Mutating a minibinder against a pyridoxamine 5'-phosphate oxidase domain protein

The surface this binder covers is a patch of largely hydrophobic strands, bordered by loops and helical segments that carry charged and polar groups and an accessible aromatic ring. It belongs to a pyridoxamine 5'-phosphate oxidase N-terminal domain-containing protein from Candidatus Wolfebacteria, and the binder is a helical miniprotein of 70 residues. Nothing is measured in a lab: every structure and every effect is a computed prediction.

Target sequence: MNLTEKQKELLNRRKVVALATASKDADPQVTFVEINLVEDDDLVFTDNQMTTARNNILENGKVVLMAFEQDYGYCLKLFGTAQYHTGGERFEYVKHLADNEGFSPRAAVVITIEHVIEFS

Starting binder, the first working design: MTKLELTTIALILKYNYMIFLHEQKKKGNKPNKDLFSFEAMFSNILKKLKEYMPDYSDEEVSDFIKKAVF

Computed backbone of the complex, before any changes:
Amino acid sequence: MNLTEKQKELLNRRKVVALATASKDADPQVTFVEINLVEDDDLVFTDNQMTTARNNILENGKVVLMAFEQDYGYCLKLFGTAQYHTGGERFEYVKHLADNEGFSPRAAVVITIEHVIEFS
Amino acid sequence: MTKLELTTIALILKYNYMIFLHEQKKKGNKPNKDLFSFEAMFSNILKKLKEYMPDYSDEEVSDFIKKAVF
């Protein structure tokens, strides 16, 4: 599913987003991550320090991301499937990303966007 | 203090950590895990949180926080 230009604009400006994951048994977890790349139909963030979120994504990739204006006047929920890349083009991208200097990336997490809910 | 209360505080700290890292990068500062680690940044607060959890060891509280917000 392709993001609109308005949605991409928010995500490129408000990069720290909530990430919801769940275990196979539907035990939920929420954390915060920084988006490293926004494309038309996917997002990328980096696993530098994930624990529970990593385990959940490896068990099942169903995720929700939430991004928002600081005043909450515009919010997005992004529903998608996460894939955990420890090699290949996406992993090489995050390894060499300036934003990850000083960290030891373990993987690129690529979210394929399935649908979006907007609030304004 | 309950585990729910600890989780709530830890999530607030994690959000502020991620915002801090992002703002440093916007200023042109290079991230460094020794200078920008979650544990180093909030060491005094984390020490106090452990004091409010007397039924748990320091290691148990640290592990719980890591699992709760990472």

All mutations are in the binder, and each design is made from, and compared with, the working design, meaning the best one so far.

Briefly, what do Lys30→Met and Phe70→Glu do to binding? They are predicted to impair it severely. In the working design, binder Lys30 forms a salt bridge with target Glu101, while binder Phe70 rests against target Gln49 and Met50 and pairs its backbone with target Thr51. The variant cannot be placed reliably on the target, so its contacts are unknown. Losing the salt bridge or trading a ring for a negative charge could each be costly, and neither mutation is kept.

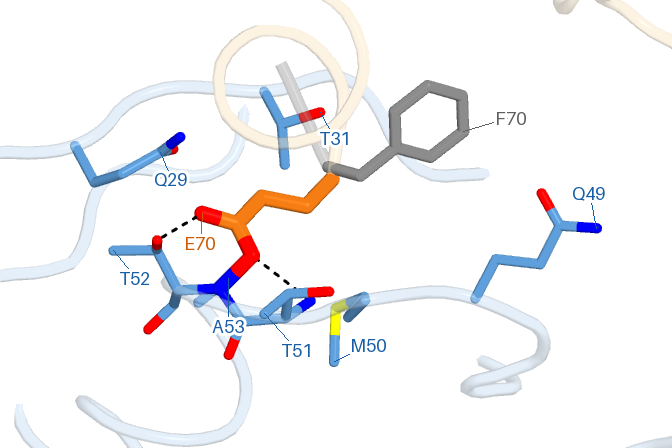
Phe70→Glu, with the old side chain in gray, the new one in orange, and target residues including Gln49, Met50 and Thr51 in blue. Here and below, any dashes link polar atoms that lie close in one sampled model; some don't hold up in repeat predictions, and the text doesn't count them.

Does the variant with Met18→Lys and Phe70→Leu lose affinity for the target? Yes, a great deal of predicted affinity is lost. Met18, on the binder's first helix, lies across target Val16, Phe32, Val33 and Glu34. Lysine would bring a charge into this mostly greasy site, and leucine would offer target Gln49 and Met50 less surface than phenylalanine does. With no dependable model of the complex, both explanations are inferences. The pair is dropped.

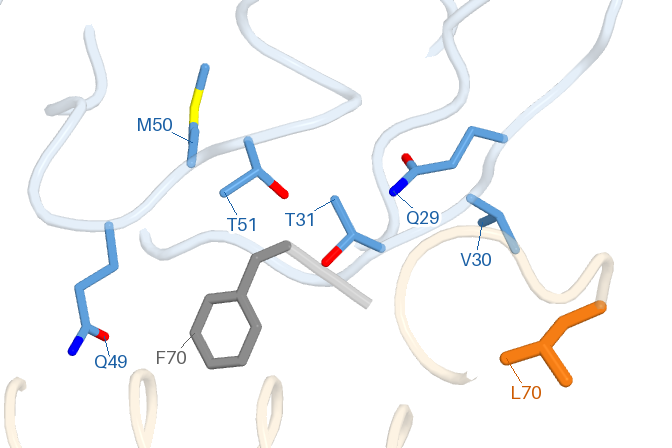
Phe70→Leu, with the variant laid onto the earlier design's pose, near target Gln49, Met50 and Thr51.

What happens to binding when Lys14→Arg is introduced? Predicted binding decreases. Binder Lys14 hydrogen bonds to target Thr31 and to the backbone of target Phe32, whereas the arginine variant finds no clear position on the target. Since the charge is unchanged, the site probably suits lysine's compact amino tip better than arginine's longer reach and broad, flat end. Lysine stays.

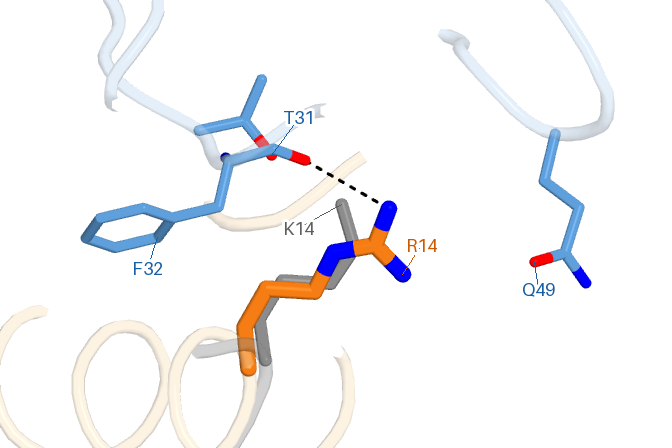
Lys14→Arg beside target Thr31, Phe32 and Gln49.

In the computational model, do Tyr15→Leu, Met18→Val and Asn32→Arg tighten or loosen the complex? They loosen it greatly, leaving its arrangement uncertain. Binder Tyr15 and Met18 both cover target Val16 and Phe32, while binder Asn32 only grazes target Glu101 and Gly102. Shrinking two side chains over one hydrophobic patch is a plausible cause, although the arginine may contribute too. None is carried forward.

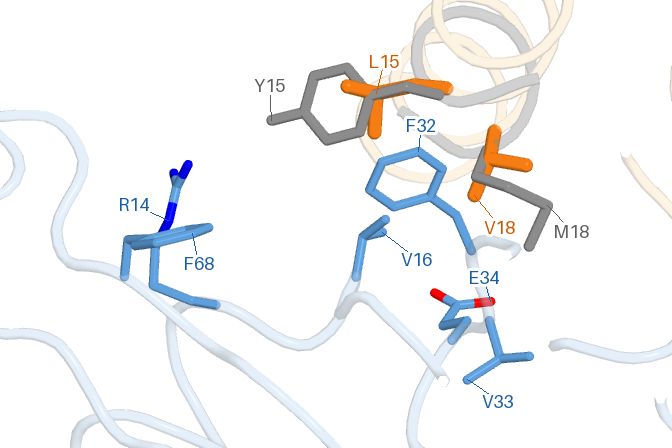
Met18→Val and Tyr15→Leu, with target residues including Val16, Phe32 and Phe68.

With Lys30→Gly, Pro31→Ile and Lys33→Gly, is predicted binding increased, decreased or unchanged? About unchanged. This binder loop gives up its salt bridge to target Glu101, its backbone hydrogen bond to target Gly102 and its packing against target Phe103. Elsewhere, binder Leu11, Phe38 and Met41 gain contact with target Phe32, Gln49 and Phe103 respectively, while binder His22, Lys66 and Phe70 lose some packing. The loop's original contacts therefore seem replaceable, but the working design stays as it is.

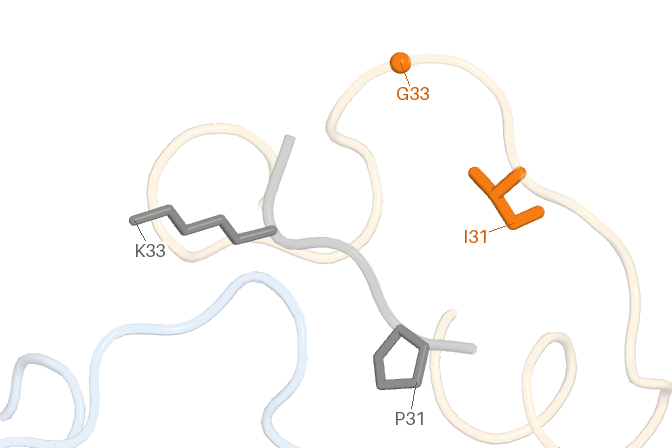
Pro31→Ile and Lys33→Gly, with the old binder laid onto the new pose and no target residue close enough to be drawn.

In short, how do Leu11→Met, Leu21→Gln and Pro31→Asn affect binding? They impair it in the prediction. Binder Leu11 sits against target Val30, binder Leu21 meets target Phe103, and binder Pro31 hardly reaches the target. The variant yields no trustworthy contacts. Polar glutamine may be a poor partner for the target's ring, or flexible methionine may fit less neatly than leucine. All three are set aside.

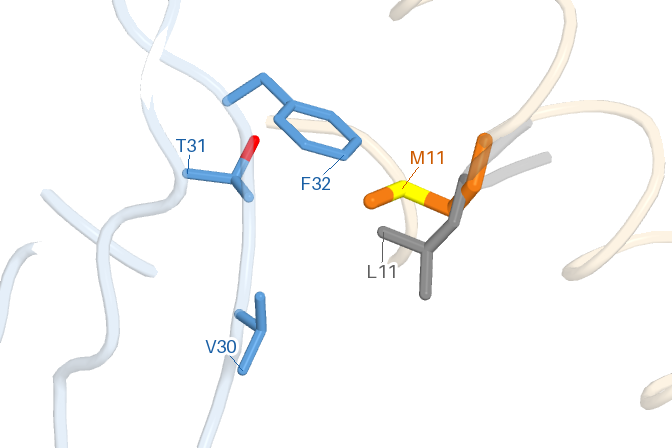
Leu11→Met next to target Val30, Thr31 and Phe32.

Does the Met18→Gln variant lose affinity for the target? Yes, predicted affinity is lost, and the binder's placement becomes unclear. This design isolates the side chain that spans target Val16, Phe32, Val33 and Glu34. Glutamine is about as long as methionine, but its amide needs hydrogen bonds that hydrophobic side chains cannot supply. That suggests the site needs nonpolar character as well as reach, and methionine remains.

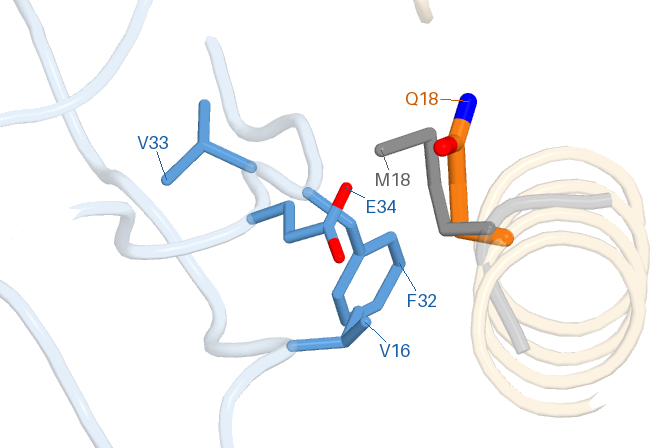
Met18→Gln over target Val16, Phe32, Val33 and Glu34.

If Met18→Phe, Leu21→Ile and Lys33→Ser go in together, what happens to binding? It is predicted to decrease. Binder Met18 covers the target's strands, and binder Leu21 and Lys33 both touch target Phe103; where their replacements sit is uncertain. Both helix positions remain hydrophobic, so shape may matter too: a rigid ring or a side chain branched near the backbone may fit poorly. The effects cannot be separated, and nothing is kept.

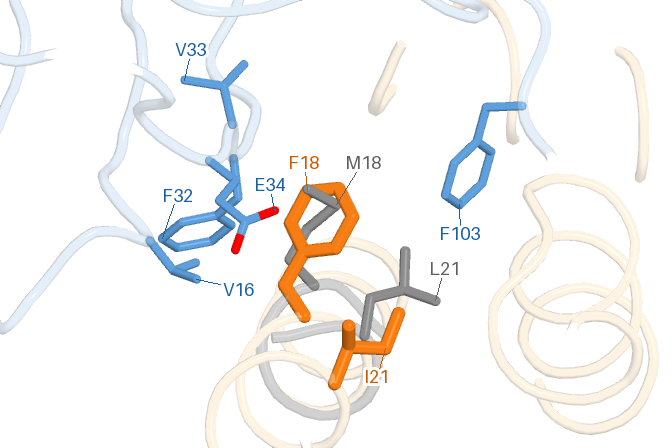
Met18→Phe and Leu21→Ile, with target residues including Val16, Phe32 and Phe103.

Do Leu11→Ala and Met18→Gln tighten or loosen the modelled complex? They loosen it, and no convincing bound arrangement emerges. The glutamine is already unfavorable alone, and alanine would probably fall short of target Val30, which binder Leu11 reaches. Whether alanine adds a cost of its own is unclear. The starting sequence remains the working design.

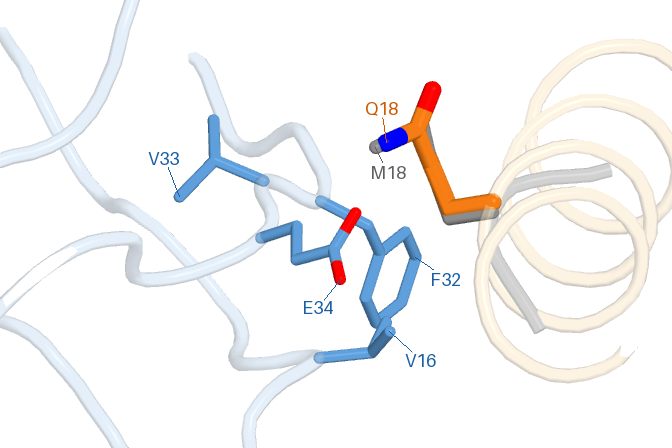
Met18→Gln among target Val16, Phe32, Val33 and Glu34.

Do Lys25→Arg and Phe38→Pro leave predicted binding increased, decreased or unchanged? Increased. Like the lysine, binder Arg25 forms a salt bridge with target Glu34 and a hydrogen bond to the backbone of target Asp99, but it adds a salt bridge to Asp99. Arginine's broad charged end is well suited to spanning two acids. Pro38, in the binder's second helix, nestles against target Gln49 and Phe103, whereas the phenylalanine has no lasting contact.

Elsewhere, binder Leu11 gains packing with target Phe32, and the binder's C-terminal backbone gains hydrogen bonds to target Thr52 and Ala53 while losing that to target Gln29. Either mutation or both could be responsible, and both enter the working design.

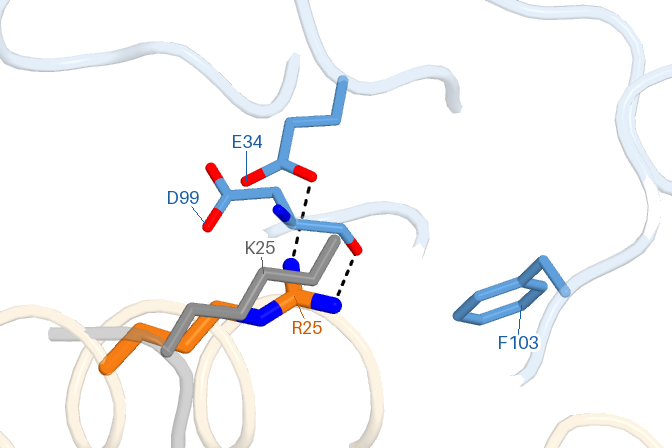
Lys25→Arg with target Glu34, Asp99 and Phe103.

Briefly, what does Leu11→Glu do to binding? It is predicted to impair it. Binder Leu11 now lies against target Phe32, and the variant has no reliable placement. Glutamate would probably have to shed water to occupy this nonpolar spot, with little in return. Leucine is retained.

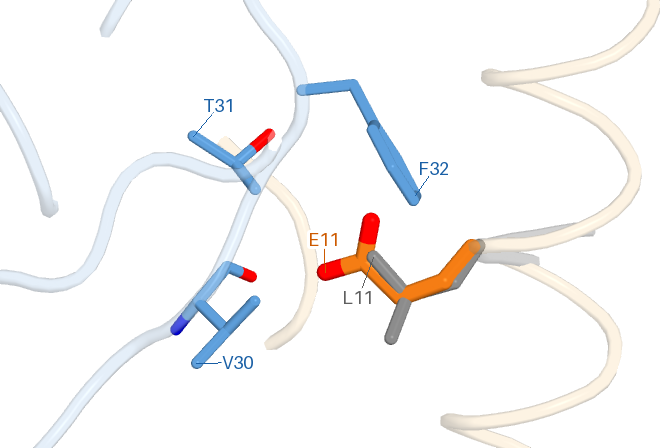
Leu11→Glu beside target Val30, Thr31 and Phe32.

Does the variant with Lys30→Arg, Leu35→Ile and Lys66→Ser lose affinity? No, it gains predicted affinity. Binder Lys30 by now only brushes target Glu101, whereas arginine forms a salt bridge with it and hydrogen bonds to the backbone of target Ala98. Binder Ser66 keeps the backbone hydrogen bond to target Thr51 and replaces lysine's packing with a further hydrogen bond there. Binder position 35 makes no steady contact before or after. The added polar bonds plausibly explain the gain, though no mutation is isolated, and all three are carried forward.

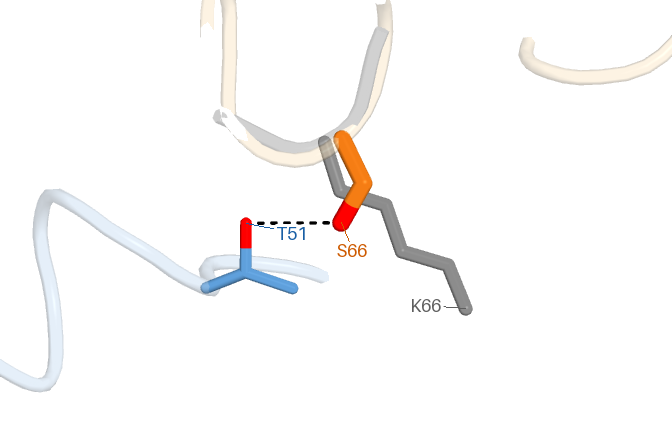
Lys66→Ser next to target Thr51.

What happens to binding with Phe36→Ala, Ser37→Glu and Phe70→Leu? Predicted binding decreases. The contacts do not readily explain this. Binder Ala36 loses only glancing contacts, and binder Glu37 gains a backbone hydrogen bond with target Gly102 and packing against target Gly102 and Phe103. Binder Leu70 preserves the backbone bonds to target Thr51 and Ala53 while touching target Gln49, Met50 and Thr51. A longer list of contacts need not mean a better prediction, and the three are dropped.

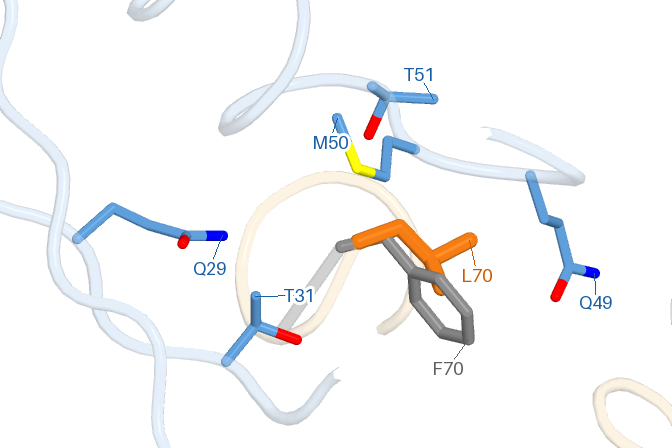
Phe70→Leu, with target residues including Gln49, Met50 and Thr51.

In the model, do Ile19→Thr and Ala68→Ser tighten or loosen the complex? Neither; it holds about as well as before. Binder Ile19 leans on target Val16, which threonine scarcely reaches, and binder position 68 only skims target Gln29 and Val30 with either side chain. Both positions appear peripheral enough to accept a small, uncharged polar residue. The working design is unchanged.

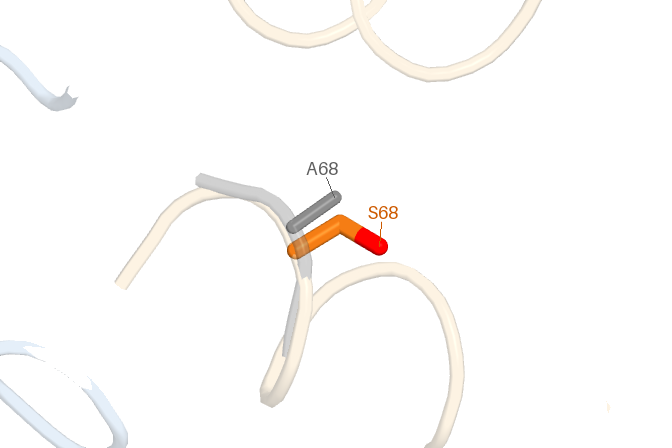
Ala68→Ser, with no target residue near enough to be drawn.

Is predicted binding increased, decreased or unchanged by His22→Gln? Increased. Binder Gln22 keeps histidine's hydrogen bond to target Glu34, but its packing shifts from target Lys15 to target Val16. The backbone of binder Ala68 also regains its hydrogen bond to target Gln29. A flexible amide may be better able than a ring to serve the acid while lying against the hydrophobic patch. The mutation joins the working design.

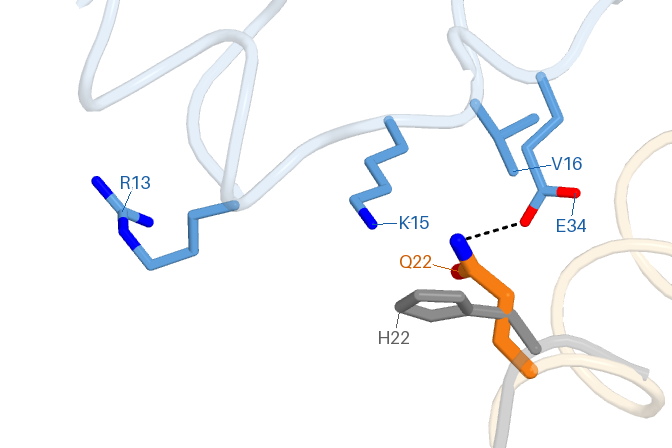
His22→Gln with target Arg13, Lys15, Val16 and Glu34.

In short, what do Pro31→Gly and Val69→Ile do to binding? They are predicted to improve it. Binder Gly31 gives up most of proline's contact with target Glu101, binder Ile69 keeps valine's backbone hydrogen bond to target Thr31, and binder Phe36 now settles against target Phe103. A more flexible loop may let those rings meet, but the mutated residues' own contacts do not explain the gain, and isoleucine may contribute. Both are kept.

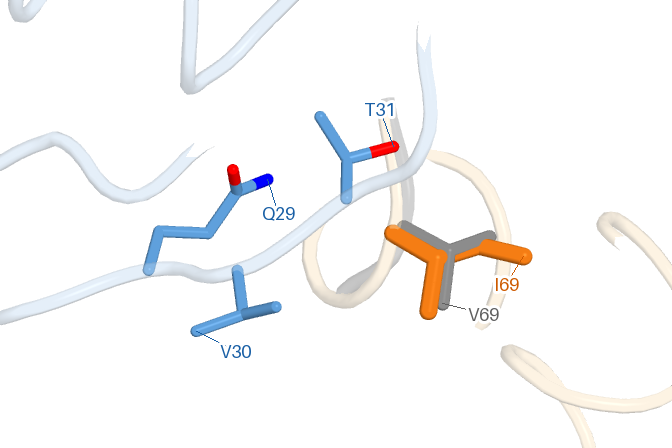
Val69→Ile beside target Gln29, Val30 and Thr31.

Does the variant with Tyr15→Leu and Ile19→Glu lose affinity for the target? Yes, predicted affinity is lost. Binder Tyr15 hydrogen bonds to target Arg14 and covers target Val16, Phe32 and Phe68; leucine retains only the contacts with Val16 and Phe32. Binder Glu19 loses isoleucine's hold on target Val16 and comes just within reach of target Arg14, without a salt bridge. Thinner cover of the hydrophobic patch and the missing hydrogen bond are likely causes. Neither mutation is adopted.

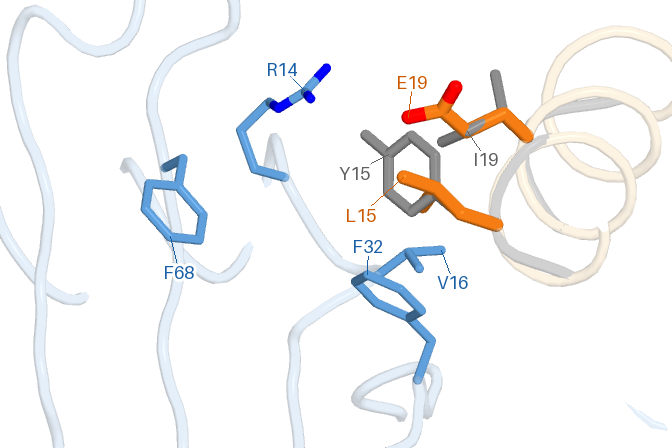
Tyr15→Leu and Ile19→Glu with target Arg14, Val16, Phe32 and Phe68.

Which design is best overall? It is the one carrying His22→Gln, Lys25→Arg, Lys30→Arg, Pro31→Gly, Leu35→Ile, Phe38→Pro, Lys66→Ser and Val69→Ile. It is predicted to bind far better than the start, and its interface is modelled with confidence.

Final binder sequence: MTKLELTTIALILKYNYMIFLQEQRKKGNRGNKDIFSPEAMFSNILKKLKEYMPDYSDEEVSDFISKAIF

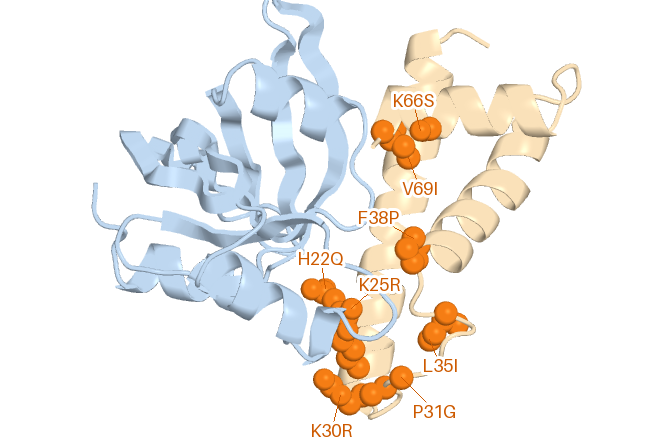
The whole final complex, with the target in pale blue, the binder in pale orange and the side chains that differ from the start as orange spheres.

What does this target want from a binder? The predictions favor a first helix that covers the strands around target Val16 and Phe32 with leucine at binder position 11, tyrosine at 15 and flexible, nonpolar methionine at 18. Binder Lys14 supplies hydrogen bonds beside them, and binder position 19 seems to accept isoleucine or threonine. Toward the acidic edge, the predictions favor binder Gln22 against target Glu34, and designs with arginine at binder positions 25 and 30, both of which end up paired with target Asp99.

The favored design also sets binder Phe36 and Pro38 against target Phe103. Binder Ser66, Lys67, Ile69 and Phe70 hold target Thr31 and the stretch from Thr51 to Ala53 mainly through backbone hydrogen bonds, with the terminal phenylalanine also resting on target Gln49.

What is best avoided? The predictions argue most directly against glutamate at binder position 11, arginine at 14 and glutamine at 18, each tested alone. Every other design that replaces binder Leu11, Tyr15, Met18, Leu21 or Phe70 also fares worse, although always with accompanying mutations, so the predictions favor leaving those residues intact and varying the edges of the interface.